Our target is human Alsin (ALS2): GYIASLHELATTERRFYSKLSDIKSQILRPLLSLENLGTTTTVQLLQEVASRFSKLCYLIGQHGASLSSFLHGVKEARSLVILKHSSLFLDSYTEYCTSITNFLVMGGFQLLAKPAIDFLNKNQELLQDLSEVNDENTQLMEILNTLFFLPIRRLHNYAKVLLKLATCFEVASPEYQKLQDSSSCYECLALHLGRK

We start from this antibody Fv, its heavy chain (HC) and light chain (LC) each numbered sequentially: VH: EVQLVESGAEVKKPGSSVKVSCKASGGTFSDYAISWVRQAPGQGPEWMGGIIPIFDTAKYAPKFQGRVTITADDFAGTVYMELSSLRSEDTAMYYCARESYWGDYFDYWGKGTTVTVSS VL: QSVLTQPPSVSAAPGQKVTISCSGSSSNIGDNYVHWYQQLPGTAPKLLIYDNNKRPSGIPDRFSGSKSGTSATLGITGLQTGDEANYYCGTWDSSLSAGYVFGGGTKLTVL

Here is the predicted structure of the unmutated complex.
């Protein structure tokens, strides 16, 4: 029902935040602290990825923290930030995915300098754990791609949870229509970004 | 580029309340954490609390819990701080400051506004 | 009283070097990144150093930062009279009363 779907949203948002937070603190910040990362262009593209990743990580963390008031009945579903401010979330995901795509098209992690590649190789077990790749023979570059595209999976999950919430309202209601429309927006973006 | 502007200076009596506003120009700040930081004469900054306007959930430093209320009007792009039960030691410069998405630091500060509490 | 401890003042001649220390605990400086703010007379604080040792755009490389254990250091070389200001360290404190904490400040005098 309604509370179960909100609990699912809250629980999965906190888990996703924890994963993004670990990627930022254990991979991105140490990587960007290295003195020699590569060419000026490569470094600038990676810095843009990090900036957009950090914004996304921050918004998801705050969204997760905010959900307790909905679980306790203090706020109604129409006030959910992923509904009320959906364009902010959709734009933040789009900006992030554009940044990682631009970085990868220009050569990506393969063009990093040796100290950066060495750092990533040293941390391959951590990267594999964070990416949830099950095949232990997966190459480092494939692990990195999987890891930095995890946010697209989250968009699908938002779409699914919003549909579950919609079923708690009458089909003719404004709440049902808004939840269904928002779910469609998240799903459409997920499919668009997945084809890149 | 981004500028934060607090409301004008205030003189208040002990036991009263003060409400200060902060507005951004040169950009939006509804999705940033906006904090209130005060600085008494000759002392270092002291974080009071903050809010992200779109989430409408404030966090407060323990010292100010119960006396400070931080709110936002995300349509107007304005954040408010109200401090109650004023004492002479609340005399300070009050700043709004924007938190960076990257780390736990404030990348833009307002010019500040003086609150003077005197009998 | 400030959670982070800084010397109240330092001074040096133009062209010289100074360092400003900031001492804390495992729950703040130990576990978290340290940032530095410059406050010129009559102005608001301005971000000077973030993430222990990084400079925002527009901050010259004569400003530097470092961190070791529960202590951080701001370094300033080639001192100029315009560097006369108060300098504050700041960081997140991860203790049960989590929040932002600052040092009490160090007044730099350039003589």
């Amino acid at each position: 029902g309604y509370i179960a779907s909100l609990h699912e949203l809250a629980t999965t948002e906190r888990r996703f935040y924890s994963k993004l937070s670990d990627i930022k603190s254990q991979i991105l910040r140490p990587l960007l602290s290295l003195e020699n990362l590569g060419t000026t262009t490569t470094v600038q593209l990676l810095q843009e990825v990090a900036s957009r990743f950090s914004k996304l990580c921050y918004l998801i963390g705050q969204h997760g923290a905010s959900l307790s008031s909905f679980l306790h009945g203090v706020k109604e579903a129409r006030s959910l930030v992923i509904l009320k401010h959906s364009s902010l979330f959709l734009d933040s995901y789009t900006e992030y995915c554009t940044s990682i795509t631009n970085f990868l098209v220009m050569g990506g992690f393969q063009l990093l300098a040796k100290p950066a590649i060495d750092f990533l190789n040293k941390n391959q077990e951590l990267l594999q754990d964070l990416s949830e790749v099950n095949d232990e023979n997966t190459q480092l570059m494939e692990i990195l791609n999987t890891l930095f595209f995890l946010p697209i999976r989250r968009l699908h999950n938002y779409a699914k949870v919003l549909l579950k919430l919609a079923t708690c309202f009458e089909v003719a209601s404004p709440e049902y229509q808004k939840l269904q429309d928002s779910s469609s927006c998240y799903e459409c973006l997920a499919l668009h970004l997945g084809r890149k | 580029e981004v500028q934060l502007v607090e409301s004008g200076a205030e003189v208040k009596k002990p036991g009263s309340s003060v409400k200060v506003s902060c507005k951004a120009s040169g950009g939006t700040f509804s999705d940033y954490a906006i904090s209130w930081v005060r600085q008494a004469p000759g002392q270092g900054p002291e974080w009071m609390g903050g809010i992200i306007p779109i989430f409408d959930t404030a966090k407060y430093a323990p010292k100010f819990q119960g006396r400070v209320t931080i709110t936002a009007d995300d349509f107007a792009g304005t954040v408010y701080m109200e401090l109650s039960s004023l004492r002479s030691e609340d005399t300070a410069m009050y700043y709004c400051a924007r938190e960076s998405y990257w780390g736990d630091y404030f990348d833009y500060w307002g010019k500040g506004t003086t609150v003077t509490v005197s009998s | 009283q400030s959670v982070l401890t800084q010397p109240p003042s330092v001074s040096a001649a133009p062209g010289q070097k100074v360092t400003i220390s900031c001492s804390g605990s495992s729950s703040n400086i130990g576990d978290n990144y340290v940032h530095w703010y410059q406050q010129l007379p009559g102005t608001a604080p301005k971000l000077l150093i973030y993430d222990n040792n990084k400079r925002p755009s527009g901050i010259p490389d004569r400003f530097s930062g470092s961190k070791s254990g529960t202590s951080a250091t701001l370094g300033i070389t080639g001192l100029q009279t315009g560097d006369e200001a108060n300098y504050y360290c700041g960081t997140w404190d991860s203790s049960l009363s989590a929040g932002y904490v600052f040092g009490g400040g160090t007044k730099l005098t350039v003589l």

Every structure and binding change here is a computed prediction, not a measurement.

The first mutant is HC F106M+Y108V + LC H35S, and the predicted verdict is essentially unchanged binding. None of these positions holds a steady contact with Alsin, before or after. Nearby, HC W102 stops resting against target S54, at no evident cost. The starting design remains the running best.

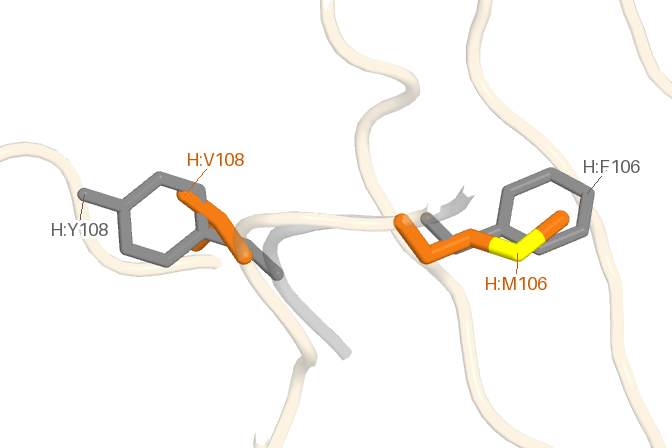
HC F106M+Y108V, with old side chains in gray and new in orange; target residues, blue when in range, are too distant to appear. These views use one predicted model apiece and draw its polar contacts as dashes; the text counts only contacts that most of the models share.

The thing to know about HC K59E + LC H35S is that it weakens the predicted interaction. HC 59, in CDR-H2, goes from positive to negative, which could matter at a distance. But neither edited site engages Alsin in either form, so the contacts leave the loss unexplained.

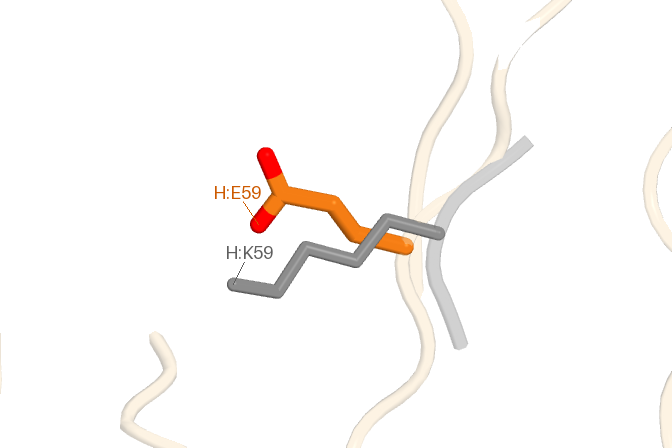
HC K59E, with no target residue near enough to draw.

As a variant of the running best, LC H35S+S94D is predicted to be a slightly weaker binder. We shrink a side chain in CDR-L1 and add an acid in CDR-L3, neither in steady reach of Alsin. HC W102 again loses target S54, but the first mutant tolerates that, so it is a poor explanation.

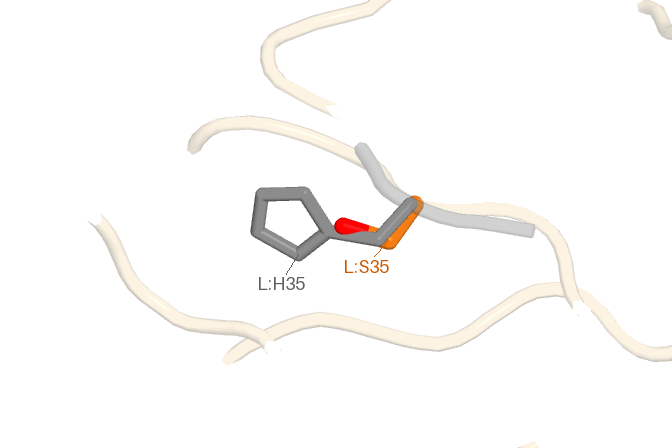
LC H35S, with no target residue in range.

Versus the running best, the LC D31N+H35S mutant is probably an equally good binder in the model. Asparagine keeps roughly the shape of aspartate while removing its charge. Both CDR-L1 sites stay clear of Alsin, and we keep the starting design.

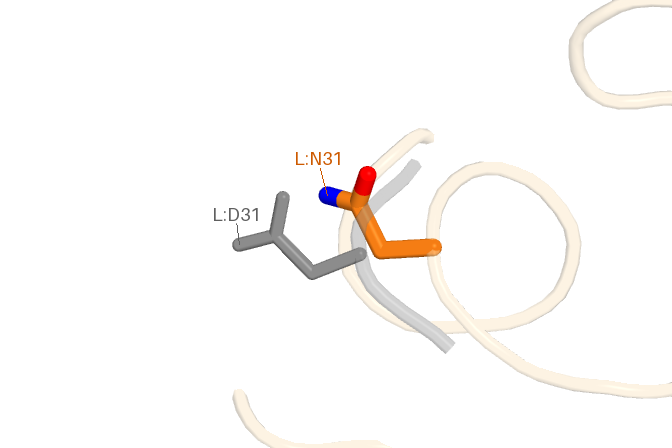
LC D31N, with no target residue nearby.

The computed verdict on HC T57E + LC H35S is about the same binding. In CDR-H2, the threonine has no steady partner, while the longer glutamate just brushes target S69. So light a touch apparently adds little, and we leave these edits behind.

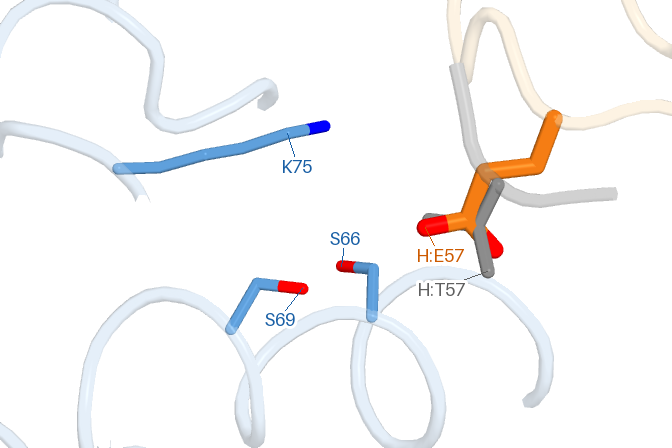
HC T57E beside target S66, S69 and K75.

The thing to know about LC H35S+K54R is that it slightly strengthens the modelled interaction. In CDR-L2, LC K54 donates a hydrogen bond to the backbone of target L32; arginine instead lies against that leucine. Its broad, flat end may suit this surface, though we have not seen that edit alone. LC 35 still has no partner, and HC F55 loses touch with target F89. Both edits enter the running best.

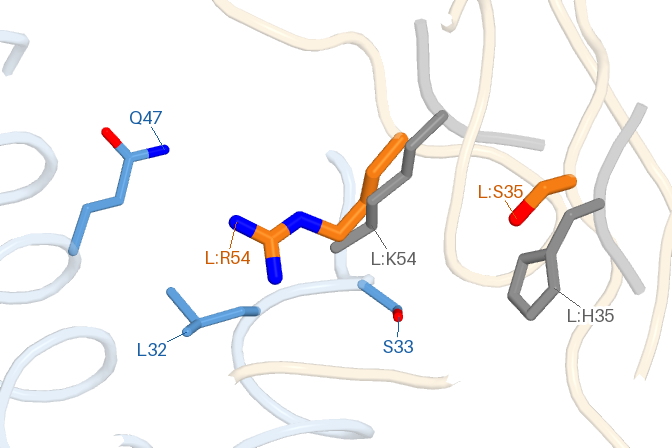
LC K54R+H35S with target L32, S33 and Q47.

As a variant of the running best, HC S30R+D31E + LC D31E is predicted to be a stronger binder. In CDR-H1, HC S30 has no steady contact, whereas the long arginine reaches target H85 and forms a hydrogen bond. Framework residue HC D74 also settles against that histidine. HC E31 preserves what aspartate does, pairing with the positive charge of target K55 and leaning on L88, while LC 31 stays off the interface. The added contacts around target H85 are a plausible cause, but the edits arrive together. We carry all three forward.

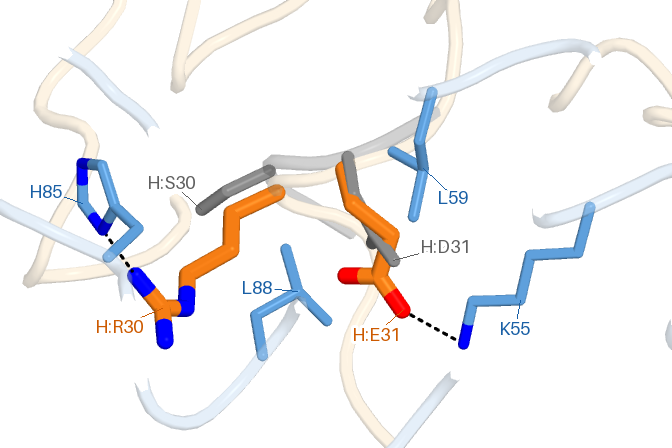
HC S30R+D31E with target K55, L59, H85 and L88.

Versus the running best, the HC T57S mutant is expected to bind about equally well. Serine lacks threonine's methyl group and grazes target Q62, where threonine has no lasting contact. Its neighbor HC F55 picks up target L59, but neither change brings a clear benefit, so the running best stands.

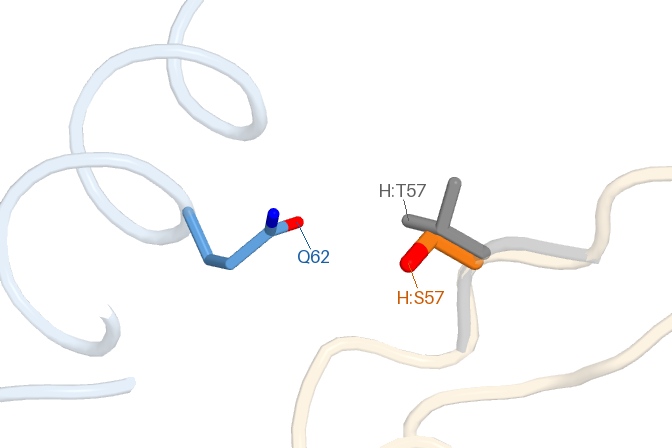
HC T57S beside target Q62.

The predicted verdict on HC E31D + LC E31D+R54K is slightly reduced binding. All three edits restore starting residues. HC D31 keeps the salt bridge to target K55, LC K54 recovers its hydrogen bond to the target L32 backbone, and LC 31 remains unengaged. Although HC R30 gains contact with target L88, CDR-H3 lets go of target S54: HC Y101 loses a backbone hydrogen bond, and HC W102 its packing. That may contribute, but we cannot blame a single edit, and we keep none.

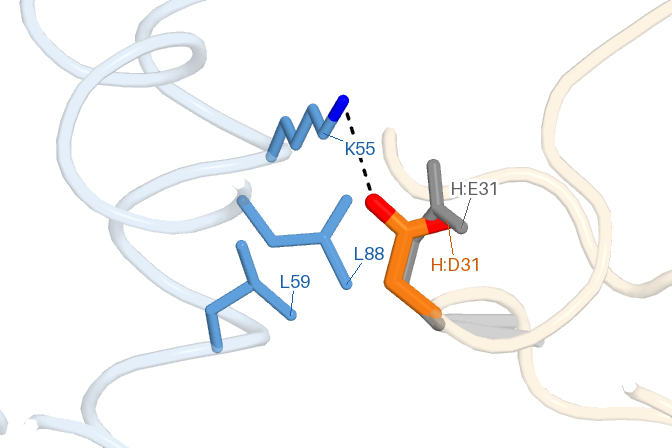
HC E31D with target K55, L59 and L88.

The thing to know about HC T57S + LC S35N is that it slightly strengthens the computed interaction. Neither site touches Alsin steadily, before or after. Since HC T57S alone is neutral on this same background, the comparison points to LC N35, by itself or together with the serine. Perhaps its amide helps organize neighboring loops, though the contacts do not tell us. This mutant becomes the running best.

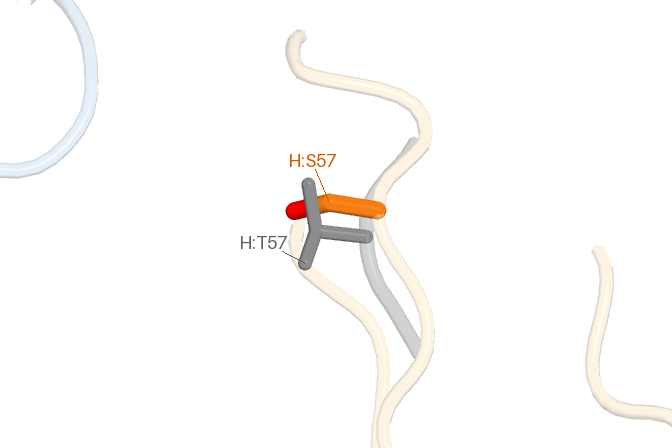
HC T57S, with no target residue close enough to show.

As a variant of the running best, HC Y32W is modelled as a similarly effective binder. The CDR-H1 tyrosine only skims target K55, and the bulkier tryptophan finds no steady partner. HC R30 gains target L88, while HC D74 loses its packing against target H85 and CDR-H3 releases target S54. Evidently those losses are not always costly. We keep the tyrosine.

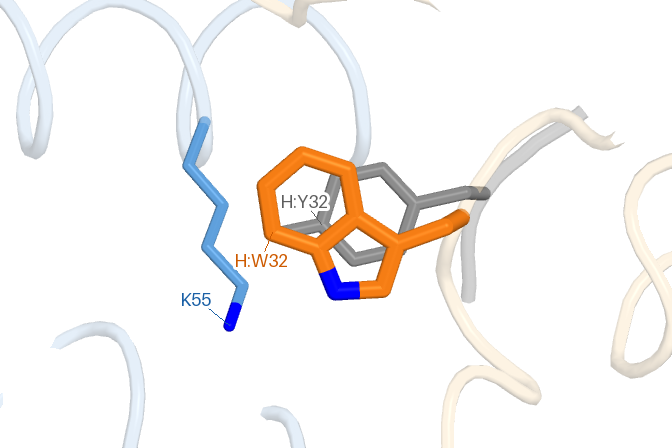
HC Y32W beside target K55.

Versus the running best, the HC D56G + LC N53K mutant is probably the stronger binder, by a slight predicted margin. In CDR-H2, glycine gives up the aspartate's faint contact with target K75. In CDR-L2, lysine just reaches target S33, which asparagine does not. Extra backbone freedom or a more positive charge might help, but such marginal contacts settle nothing. Both edits go forward.

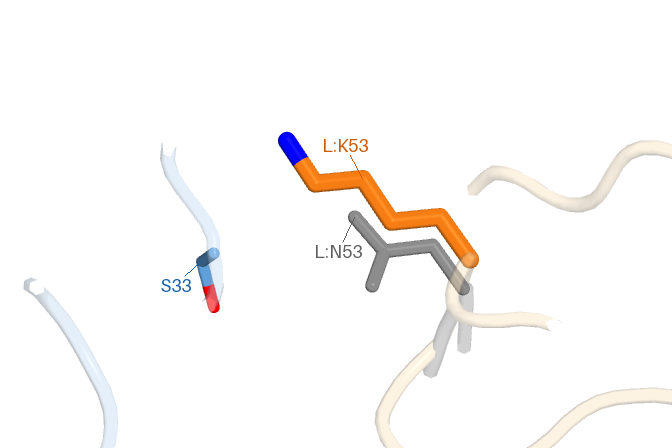
LC N53K beside target S33.

The verdict on LC N35S is reduced binding in the model. Neither side chain engages Alsin, and elsewhere the interface actually gains contacts: HC F55 meets target L59 and F89, and LC K53 forms a salt bridge with target E35. So more contacts need not mean a better design. This lone edit supports the idea that asparagine helps indirectly, and we retain it.

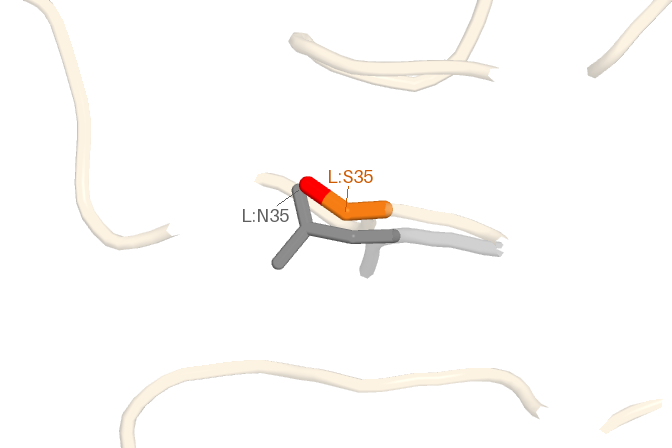
LC N35S, with no target residue in view.

The thing to know about HC E31L+G103D is that it greatly weakens the predicted interaction. Beforehand, HC E31 forms a salt bridge with target K55 and rests against K55 and L88, while HC G103, in CDR-H3, lightly touches target R29. Afterward, the antibody cannot be placed reliably, so we have no new contacts to read. Leucine cannot make that salt bridge, and aspartate may crowd or strain a loop that needs glycine. Either or both could be responsible, and we keep neither.

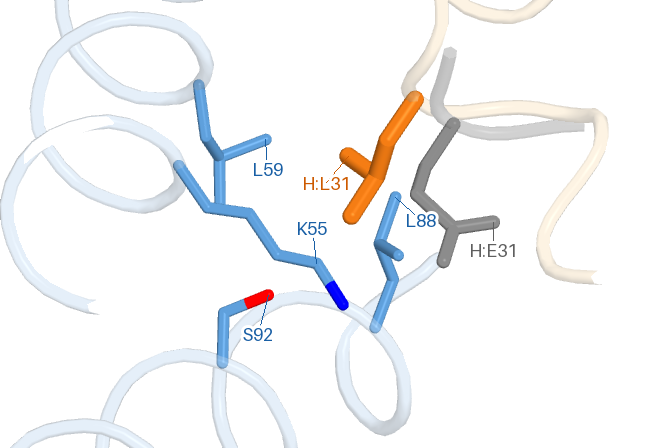
HC E31L with target K55, L59, L88 and S92.

The overall best therefore carries HC S30R+D31E+D56G+T57S + LC D31E+H35N+N53K+K54R. It is predicted to bind far better than the start, with a confidently modelled interface, and its sequence is: VH: EVQLVESGAEVKKPGSSVKVSCKASGGTFREYAISWVRQAPGQGPEWMGGIIPIFGSAKYAPKFQGRVTITADDFAGTVYMELSSLRSEDTAMYYCARESYWGDYFDYWGKGTTVTVSS VL: QSVLTQPPSVSAAPGQKVTISCSGSSSNIGENYVNWYQQLPGTAPKLLIYDNKRRPSGIPDRFSGSKSGTSATLGITGLQTGDEANYYCGTWDSSLSAGYVFGGGTKLTVL

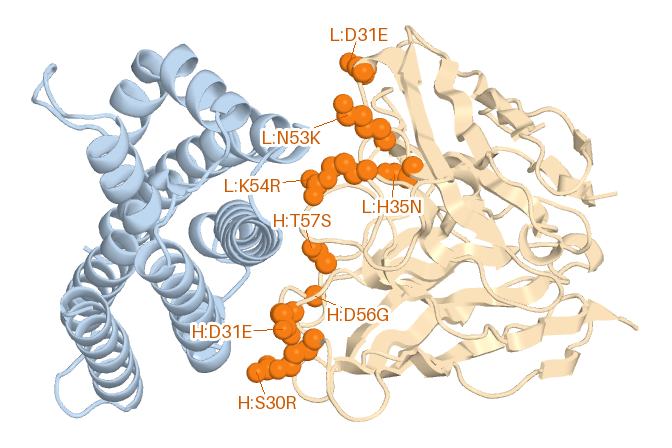
The whole final complex, with Alsin in pale blue, the antibody in pale orange, and side chains that differ from the start as orange spheres.

So what does Alsin want from a binder? The predictions favor a design with large aromatics in CDR-H3. HC Y101 lies against target S54, K55 and Y58, HC W102 against target K24, L28, R29, L32, A50 and S54, and both make backbone hydrogen bonds to K24. In CDR-H2, hydrophobic HC I52, I54 and F55 cover target Y58, Q62, H63, V81, H85 and L88. An acid and an aromatic, HC D74 and F75, meet target K84 and H85, and a similar pair, LC D51 and Y33, holds target R29. We never vary these residues, so their case rests on modelled contacts alone.

Around that core, the predictions favor an acid at HC 31 facing target K55, a long hydrogen-bonding side chain at HC 30 reaching target H85, and, more tentatively, arginine at LC 54 against target L32. They also prefer asparagine to serine at LC 35, despite its lack of direct contact. They give no reward for extra bulk at HC 32, and they disfavor HC K59E paired with LC H35S. Above all, they argue against replacing the HC 31 acid with leucine while putting aspartate in place of HC G103.